Interviewer: What surface does the binder cover?

Designer: A set of strands on large ribosomal subunit protein bL25 from the FCB group, together with neighboring loops and a lysine-rich helix. Every structure and binding effect here is computed from models of the complex rather than measured.

Interviewer: The target sequence is: MNEVSLTARKREETGKKIAKAFRREGRLPAVIYGGGEEPTPLTLDHREFETFLRKHRGESVVINLEVEGGEAKKALLRDIQRDYIKNSVIHADFQQILMTDRITTTVSLVLTGDPVGVKRDGGVLEQALREVEIQCLASEIPEHLEVDVADMIIGETLHISDLTFENVDITTDGGVSVVSVLAPMAEEVVEEEEEGLEQEEPEIIGRGQDDEEEAEEEAE

The starting minibinder, 63 residues forming two helices, is: SDDEELDRENEYYMAMFQRLRETVEKYSDGFSPEQRRRALEYIEREMQAYEEEYLEERRRRQQ

Modelled complex:
């Protein structure tokens, strides 16, 4: 189990002006919900949070929120919001959990092995799904799930229904394809638009605007 | 202009709160009805506070 500690302080004030004031002081507005009567508005140290994001990129981890003057709370980071002009983090959302809770989260699928169909027969390995939604105990969240492809031959496709992992229930539809070994085609190629549209962060400084999602729209 | 930027900023925050609402709804299957209701009420209060500040600022600029 991978746990990371972050410090937090309760805040009483709400609203945009107050949130902006916190951010000018190097504090990040946040909220934790799901653990009690009311969601608890918090602030975090902005630099500490950015360091956490960099270190744990692409991971599902349990966060130990150490709330000053109160008890520590276990949480999952459910979302972050970024300023669309500057792309800096402006808010973070946490869900309080108990380590005995069954939770839903997304984890990466990592392929292991070197498929026979590729190595010996010249096929092409295609991974169609890189993440899956799972349900598991919070104490047993894996960093990733490994899919062994070593025995796959040309023409074989693994679907979600073919996968089984201890302590994890995959909630993604069982008919979804995960990985395939395709036949080699001489010069024929699957023309694909490589579009994995990742949000490109514009770096923008000192001018007064920035895009939060990838800095451009293609439009026509 | 300054008014267009103010309006766009407000639209962004309203979309942000909508996304937060959707996140709560997606991950609240294990919540009690009261926990779910309180989380959604918090989001509404924050949204209202931001909207009120936006409207007040818009009025000031018209003076």
């Amino acid at each position: 189990m991978n746990e990371v500690s972050l410090t937090a302080r309760k805040r009483e004030e709400t609203g945009k002006k107050i949130a902006k004031a916190f951010r000018r002081e190097g504090r990040l507005p946040a909220v934790i919900y799901g653990g009690g009567e009311e969601p608890t508005p918090l602030t975090l140290d902005h630099r500490e949070f950015e360091t956490f994001l960099r270190k744990h990129r692409g991971e599902s981890v349990v966060i130990n929120l150490e709330v000053e003057g109160g008890e520590a709370k276990k949480a999952l980071l459910r979302d972050i919001q970024r300023d669309y002009i500057k792309n800096s983090v402006i808010h973070a959302d946490f869900q309080q959990i108990l380590m005995t809770d069954r939770i839903t989260t997304t984890v990466s699928l990592v392929l292991t092995g070197d498929p026979v169909g590729v190595k010996r027969d010249g096929g092409v390995l295609e991974q169609a799904l890189r993440e899956v939604e799972i349900q598991c105990l919070a104490s047993e969240i894996p960093e990733h799930l490994e899919v062994d492809v070593a025995d796959m031959i040309i023409g074989e496709t693994l679907h979600i229904s073919d996968l089984t992992f201890e302590n994890v229930d995959i909630t993604t539809d069982g008919g979804v394809s995960v990985v395939s070994v395709l036949a080699p085609m001489a010069e024929e190629v699957v023309e694909e638009e490589e579009e994995g549209l990742e949000q490109e962060e514009p770096e923008i400084i000192g001018r007064g605007q920035d895009d939060e999602e990838e800095a451009e729209e293609e439009a026509e | 202009s300054d008014d267009e930027e103010l309006d766009r900023e407000n639209e962004y925050y309203m979309a942000m709160f909508q996304r937060l609402r959707e996140t709560v709804e997606k991950y609240s299957d294990g919540f009690s009805p009261e926990q779910r209701r309180r989380a959604l009420e918090y989001i509404e209060r924050e949204m209202q506070a931001y909207e009120e500040e936006y409207l007040e600022e818009r009025r000031r600029r018209q003076q």

In the binder's first helix, Y12 lies against target R82 and Y84 and hydrogen-bonds to the R82 backbone. Does Y12→Q reduce predicted affinity?

Designer: No, it raises it in the model. Glutamine sits among target D83, Y84 and I90 and bonds to the Y84 backbone. A slimmer polar side chain may fit this loop better. This design becomes the incumbent, the basis for further replacements.

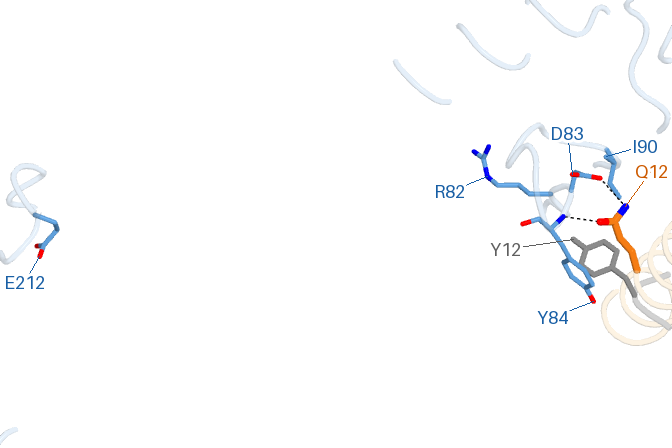
Y12→Q with target R82, D83, Y84 and I90, showing the old side chain in gray, the new in orange and target residues in blue. Only one of the repeated predictions is pictured each time, with dashes for its possible hydrogen bonds; a bond that most other predictions lack is treated as absent in the text.

Interviewer: Binder Y27, late in that helix, rests on target R78. After Y27→D, is binding more or less avid?

Designer: Far less avid, the prediction suggests. No reliable bound arrangement emerges, so the incumbent stays. Aspartate could attract arginine, but presumably cannot replace the ring's broad packing surface.

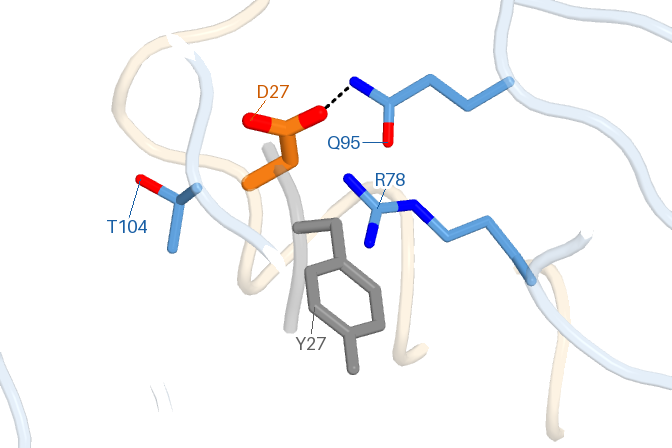
Y27→D with target R78, Q95 and T104.

Interviewer: In the second helix, binder E53 touches target K16 and bonds to the K16 and K17 backbone. Does E53→Q bind more tightly than the incumbent?

Designer: No, predicted binding is weaker. Glutamine bonds to the target backbone at G15 and K16, while binder E9 loses its salt bridges. A negative charge probably suits this basic helix end, and E53 stays.

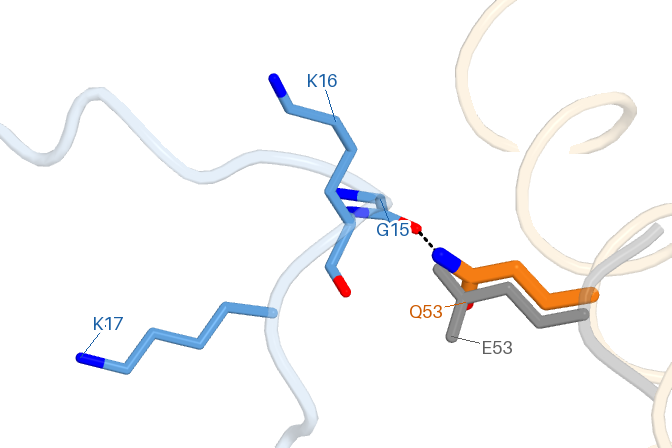
E53→Q with target G15, K16 and K17.

Interviewer: Binder E46, also in the second helix, touches and hydrogen-bonds to target T14. Is binding up, down or flat with E46→D?

Designer: Down, in the model. Aspartate only grazes target T14 and G15. It preserves the charge but seems too short, so glutamate stays.

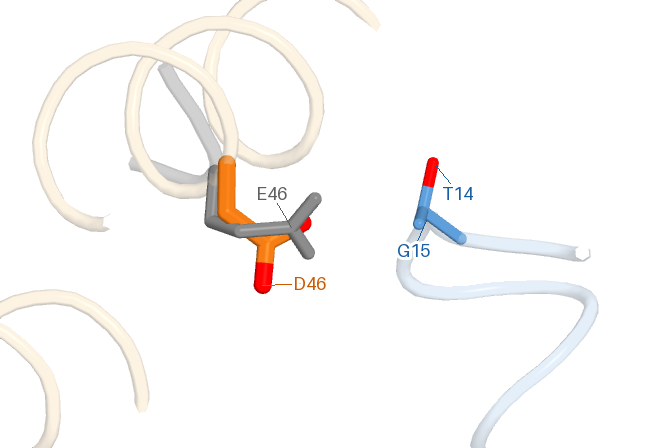
E46→D with target T14 and G15.

Interviewer: Binder Y13 touches target K16 and bonds to R23. The binder's loop residue F31 covers target Y33, G34 and Q95, and its E53 holds the K16 and K17 backbone. Which way does binding move with Y13→E/F31→M/E53→D?

Designer: Sharply upward, by prediction. E13 forms a salt bridge with target K16, M31 retains Y33 and G34, and D53 keeps the backbone bonds. The added charge pairing may help, but the replacements come together and none can claim the gain. All three enter the incumbent.

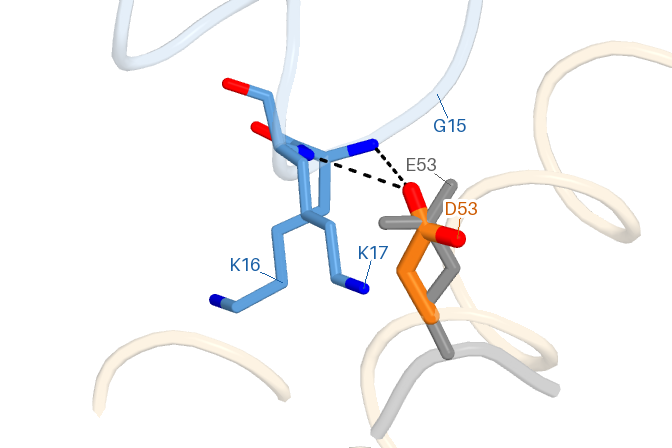
E53→D with target G15, K16 and K17.

Interviewer: Binder E9, in the first helix, forms salt bridges with target K16 and K20. Does E9→R reduce affinity?

Designer: Yes, predicted affinity falls. Arginine gives up those bridges and puts positive charge near K20, which likely repels it. E9 stays.

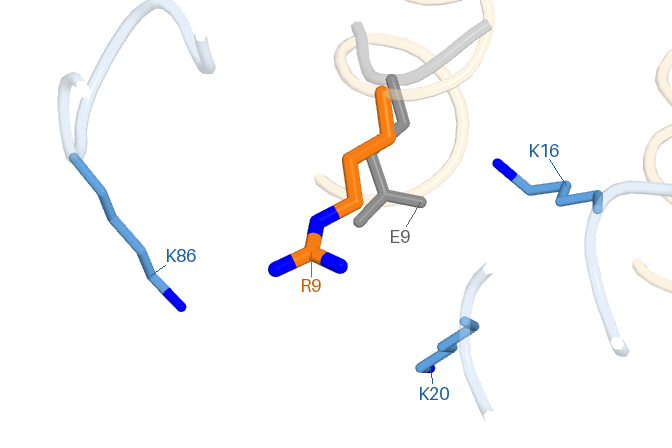
E9→R with target K16, K20 and K86.

Interviewer: Binder T23 touches target R78, binder V24 touches target Y33, and binder R38 pairs with target E38 and bonds to the G36 backbone. Is binding more or less avid after T23→R/V24→F/R38→V?

Designer: Much less avid in the model, so none is kept. R23 gains a salt bridge to target D79 and F24 still meets Y33, but V38 merely touches E38. Binder Q12 also loses its bonds to target D83 and Y84. Those polar losses may outweigh the gain, though no single replacement can be blamed.

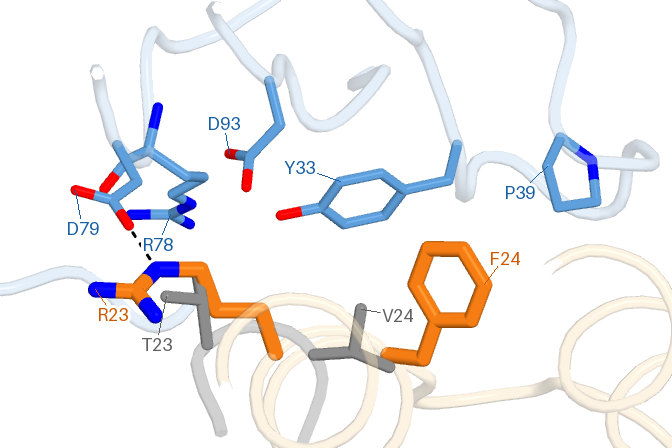
T23→R/V24→F with target Y33, R78 and D79.

Interviewer: Binder L20, in the first helix, lies against target D93. Does L20→M bind more tightly than the incumbent?

Designer: Yes, it is predicted to. Methionine settles against target H91, and binder Y42 regains a hydrogen bond to target R11. A flexible, unbranched chain may fit the strand surface better. M20 joins the incumbent.

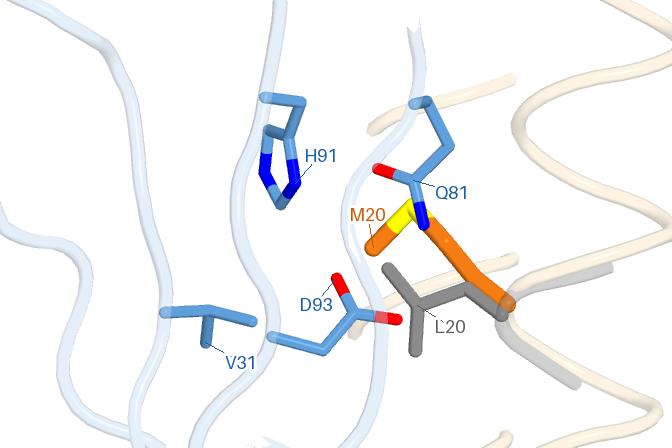
L20→M with target V31, Q81, H91 and D93.

Interviewer: Binder Q12 now hydrogen-bonds to target D83 and the Y84 backbone. Up, down or flat for Q12→L?

Designer: Flat, as computed. Leucine contacts target D83 and I90, perhaps making up in nonpolar packing what it loses in hydrogen bonds. Those bonds therefore look dispensable, although the incumbent keeps Q12.

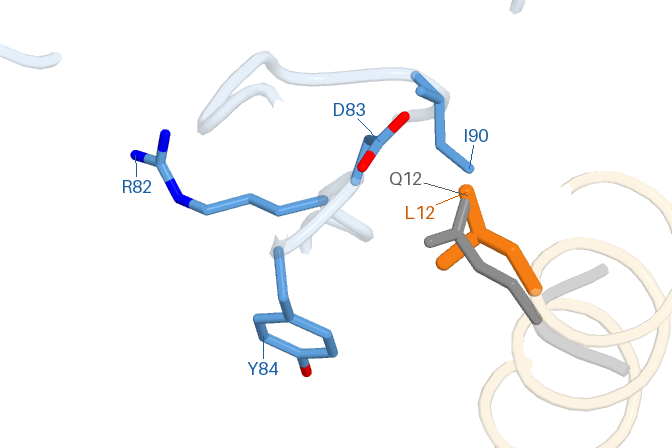
Q12→L with target R82, D83, Y84 and I90.

Interviewer: Binder M31 rests on target Y33 and G34. Where does binding move with the reversal M31→F?

Designer: Nowhere; the prediction stays level. Phenylalanine adds target Q95, while some packing elsewhere drops away. Either hydrophobic residue seems adequate, hinting that the earlier triple replacement owes more to positions 13 or 53. M31 stays.

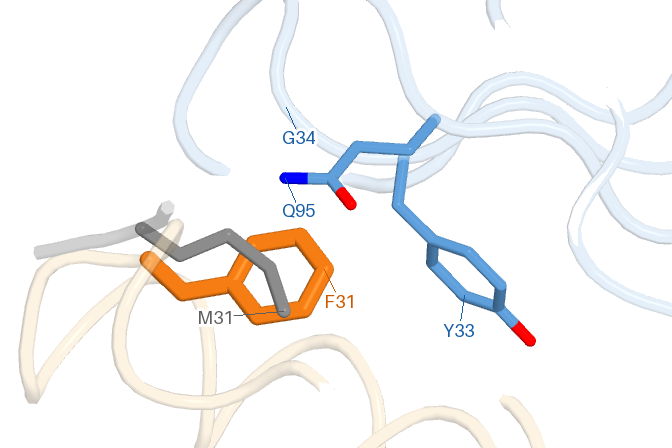
M31→F with target Y33, G34 and Q95.

Interviewer: Binder E46 still touches target T14, now without a hydrogen bond. Does E46→I reduce affinity?

Designer: Yes, modelled affinity drops. Isoleucine hardly reaches T14, and binder Y42 loses its bond to target R11. As with aspartate, insufficient reach is a plausible cause, and E46 remains.

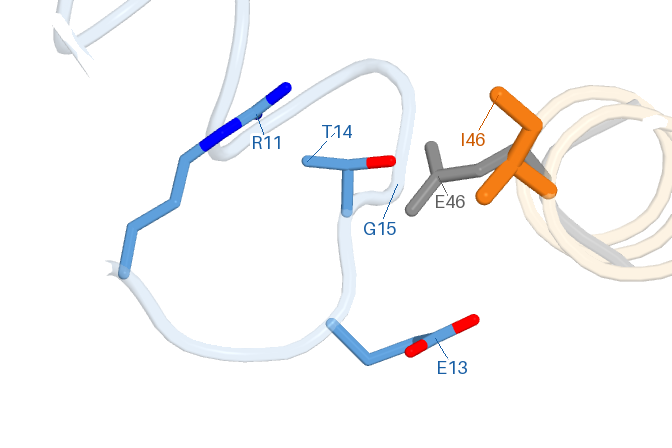
E46→I with target R11, E13, T14 and G15.

Interviewer: Binder A39, in the second helix, sits against target Y33. More or less avid after A39→M?

Designer: Apparently neither; predicted binding looks unchanged. Methionine additionally reaches target V31 and P39, while binder M31 loses target G34. The contacts do not clearly explain why the extra packing brings no benefit. Alanine stays.

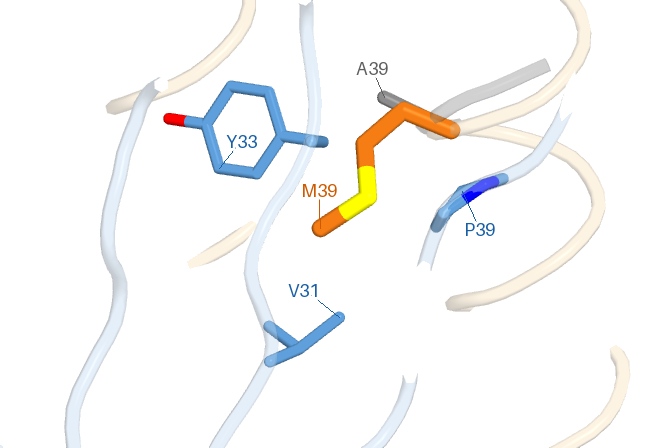
A39→M with target V31, Y33 and P39.

Interviewer: Binder E13, K26 and E56 form salt bridges with target K16, E133 and K17, respectively. Does E13→V/K26→G/E56→K bind more tightly than the incumbent?

Designer: No, computed binding is far weaker. V13 touches target F22, but G26 and K56 find no lasting partner. Losing the bridges together probably hurts, and glycine may also loosen the helix. The effects cannot be separated, and the incumbent stands.

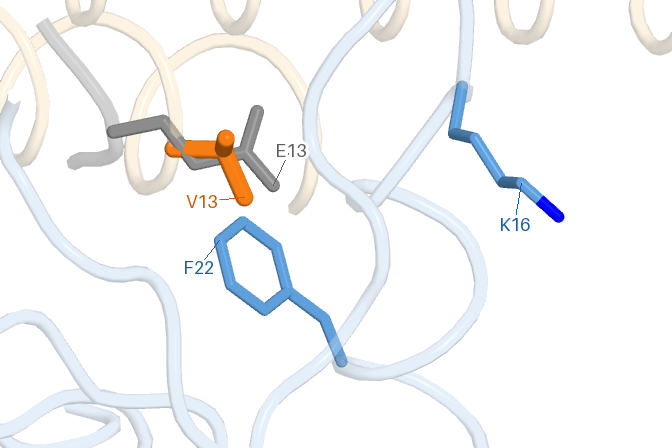
E13→V with target K16 and F22.

Interviewer: Binder E9 pairs with target K16 and K20, binder Q12 bonds to target D83 and Y84, and G30 in the binder's loop brushes target Q95. Up, down or flat for E9→R/Q12→F/G30→Y?

Designer: Far down, by prediction, and none is retained. The binder cannot be placed with confidence, so its new contacts are unknown. E9→R is unfavorable alone and may contribute, but the roles of the aromatic replacements are unresolved.

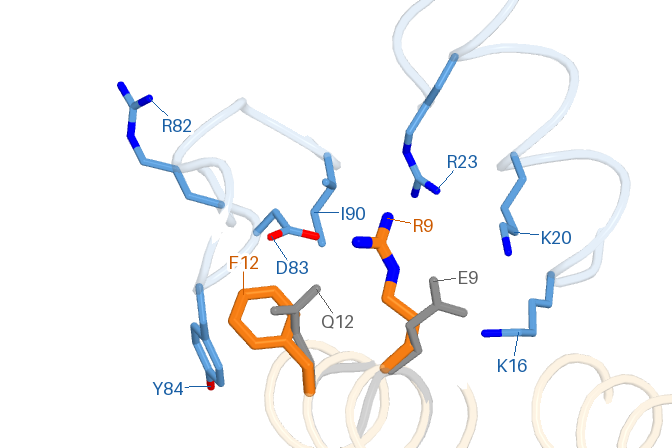
E9→R/Q12→F laid onto the incumbent's pose, with target K16, K20, D83 and Y84.

Interviewer: Binder T23 leans on target R78. Which direction does binding take with T23→Y?

Designer: Downward, in the model. Tyrosine keeps R78 and adds target D79, so the contacts do not explain the decline. Bulk may be unwelcome here, which would also fit the design containing R23. Threonine stays.

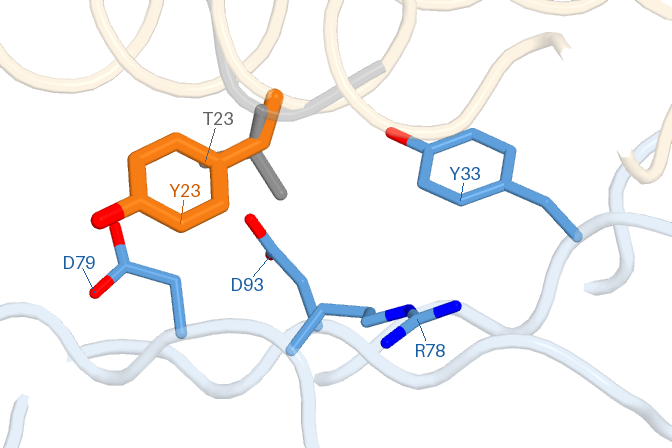
T23→Y with target Y33, R78, D79 and D93.

Interviewer: Binder Y42, in the second helix, covers target V31, P39 and P41 and hydrogen-bonds to R11. Does Y42→F reduce affinity?

Designer: No, predicted affinity is about the same. Phenylalanine loses the hydrogen bond but preserves the packing, suggesting that the ring matters more than its hydroxyl on this nonpolar patch. The incumbent keeps Y42.

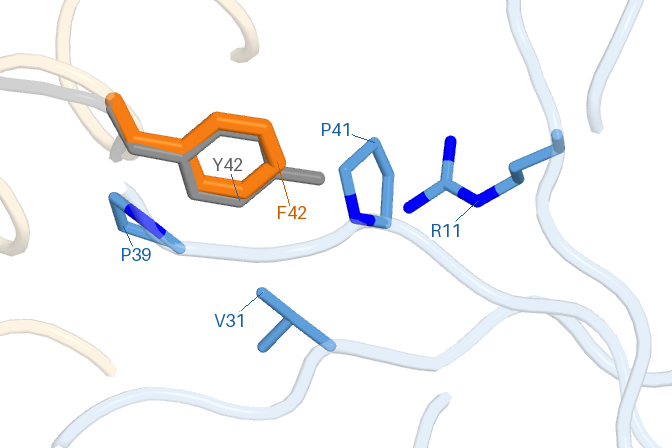
Y42→F with target R11, V31, P39 and P41.

Interviewer: Binder E9 bridges target K16 and K20. Is binding more or less avid after E9→D?

Designer: Neither, as far as the prediction shows. Aspartate pairs only with K20, which seems sufficient. Set beside the arginine result, this suggests that charge matters more than length here. E9 stays.

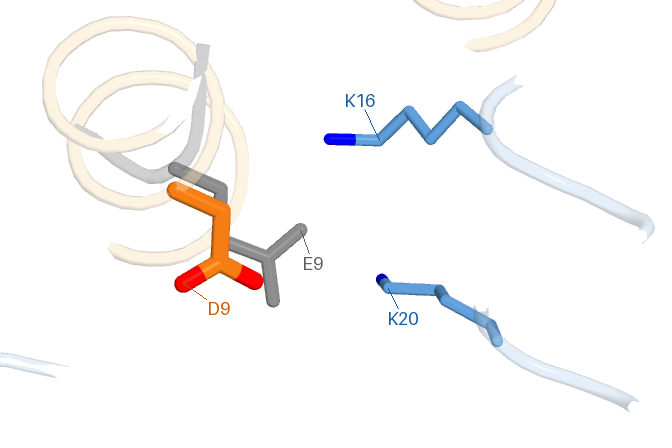
E9→D with target K16 and K20.

Interviewer: Which design ranks best overall?

Designer: The one carrying Y12→Q/Y13→E/L20→M/F31→M/E53→D. It is predicted to bind far better than the start, with a confidently modelled interface.

Its sequence is: SDDEELDRENEQEMAMFQRMRETVEKYSDGMSPEQRRRALEYIEREMQAYEEDYLEERRRRQQ

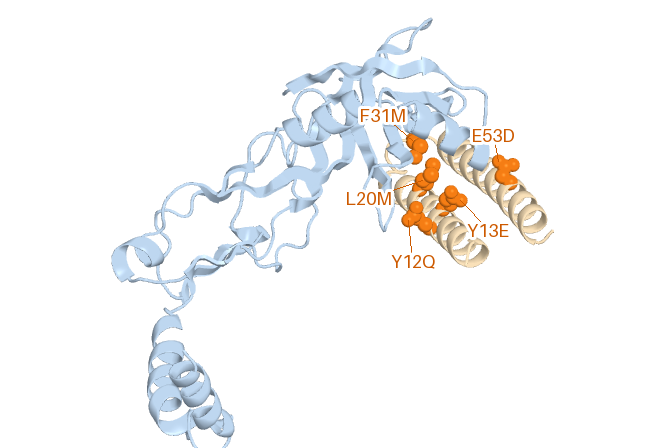
The final complex, with the target pale blue, the binder pale orange and side chains that differ from the start as orange spheres.

Interviewer: What does this target want from a binder?

Designer: The predictions favor acidic side chains facing target K16, K17 and K20. The evidence is clearest at binder positions 9 and 53, with 13 and 56 supported by combined replacements. They also favor a ring at 27 against target R78, a ring at 42 over V31, P39 and P41, methionine at 20 beside H91, and glutamate's reach at 46 toward T14. Binder R19, K26 and R38 pair with target acids, though their individual worth is untested.

There is room for glutamine or leucine at 12, methionine or phenylalanine at 31, and alanine or methionine at 39. The models argue against positive charge at 9, glutamine at 53, aspartate at 27, shorter side chains at 46, tyrosine at 23, and removing several salt bridges at once. Added contacts alone do not ensure better predicted binding.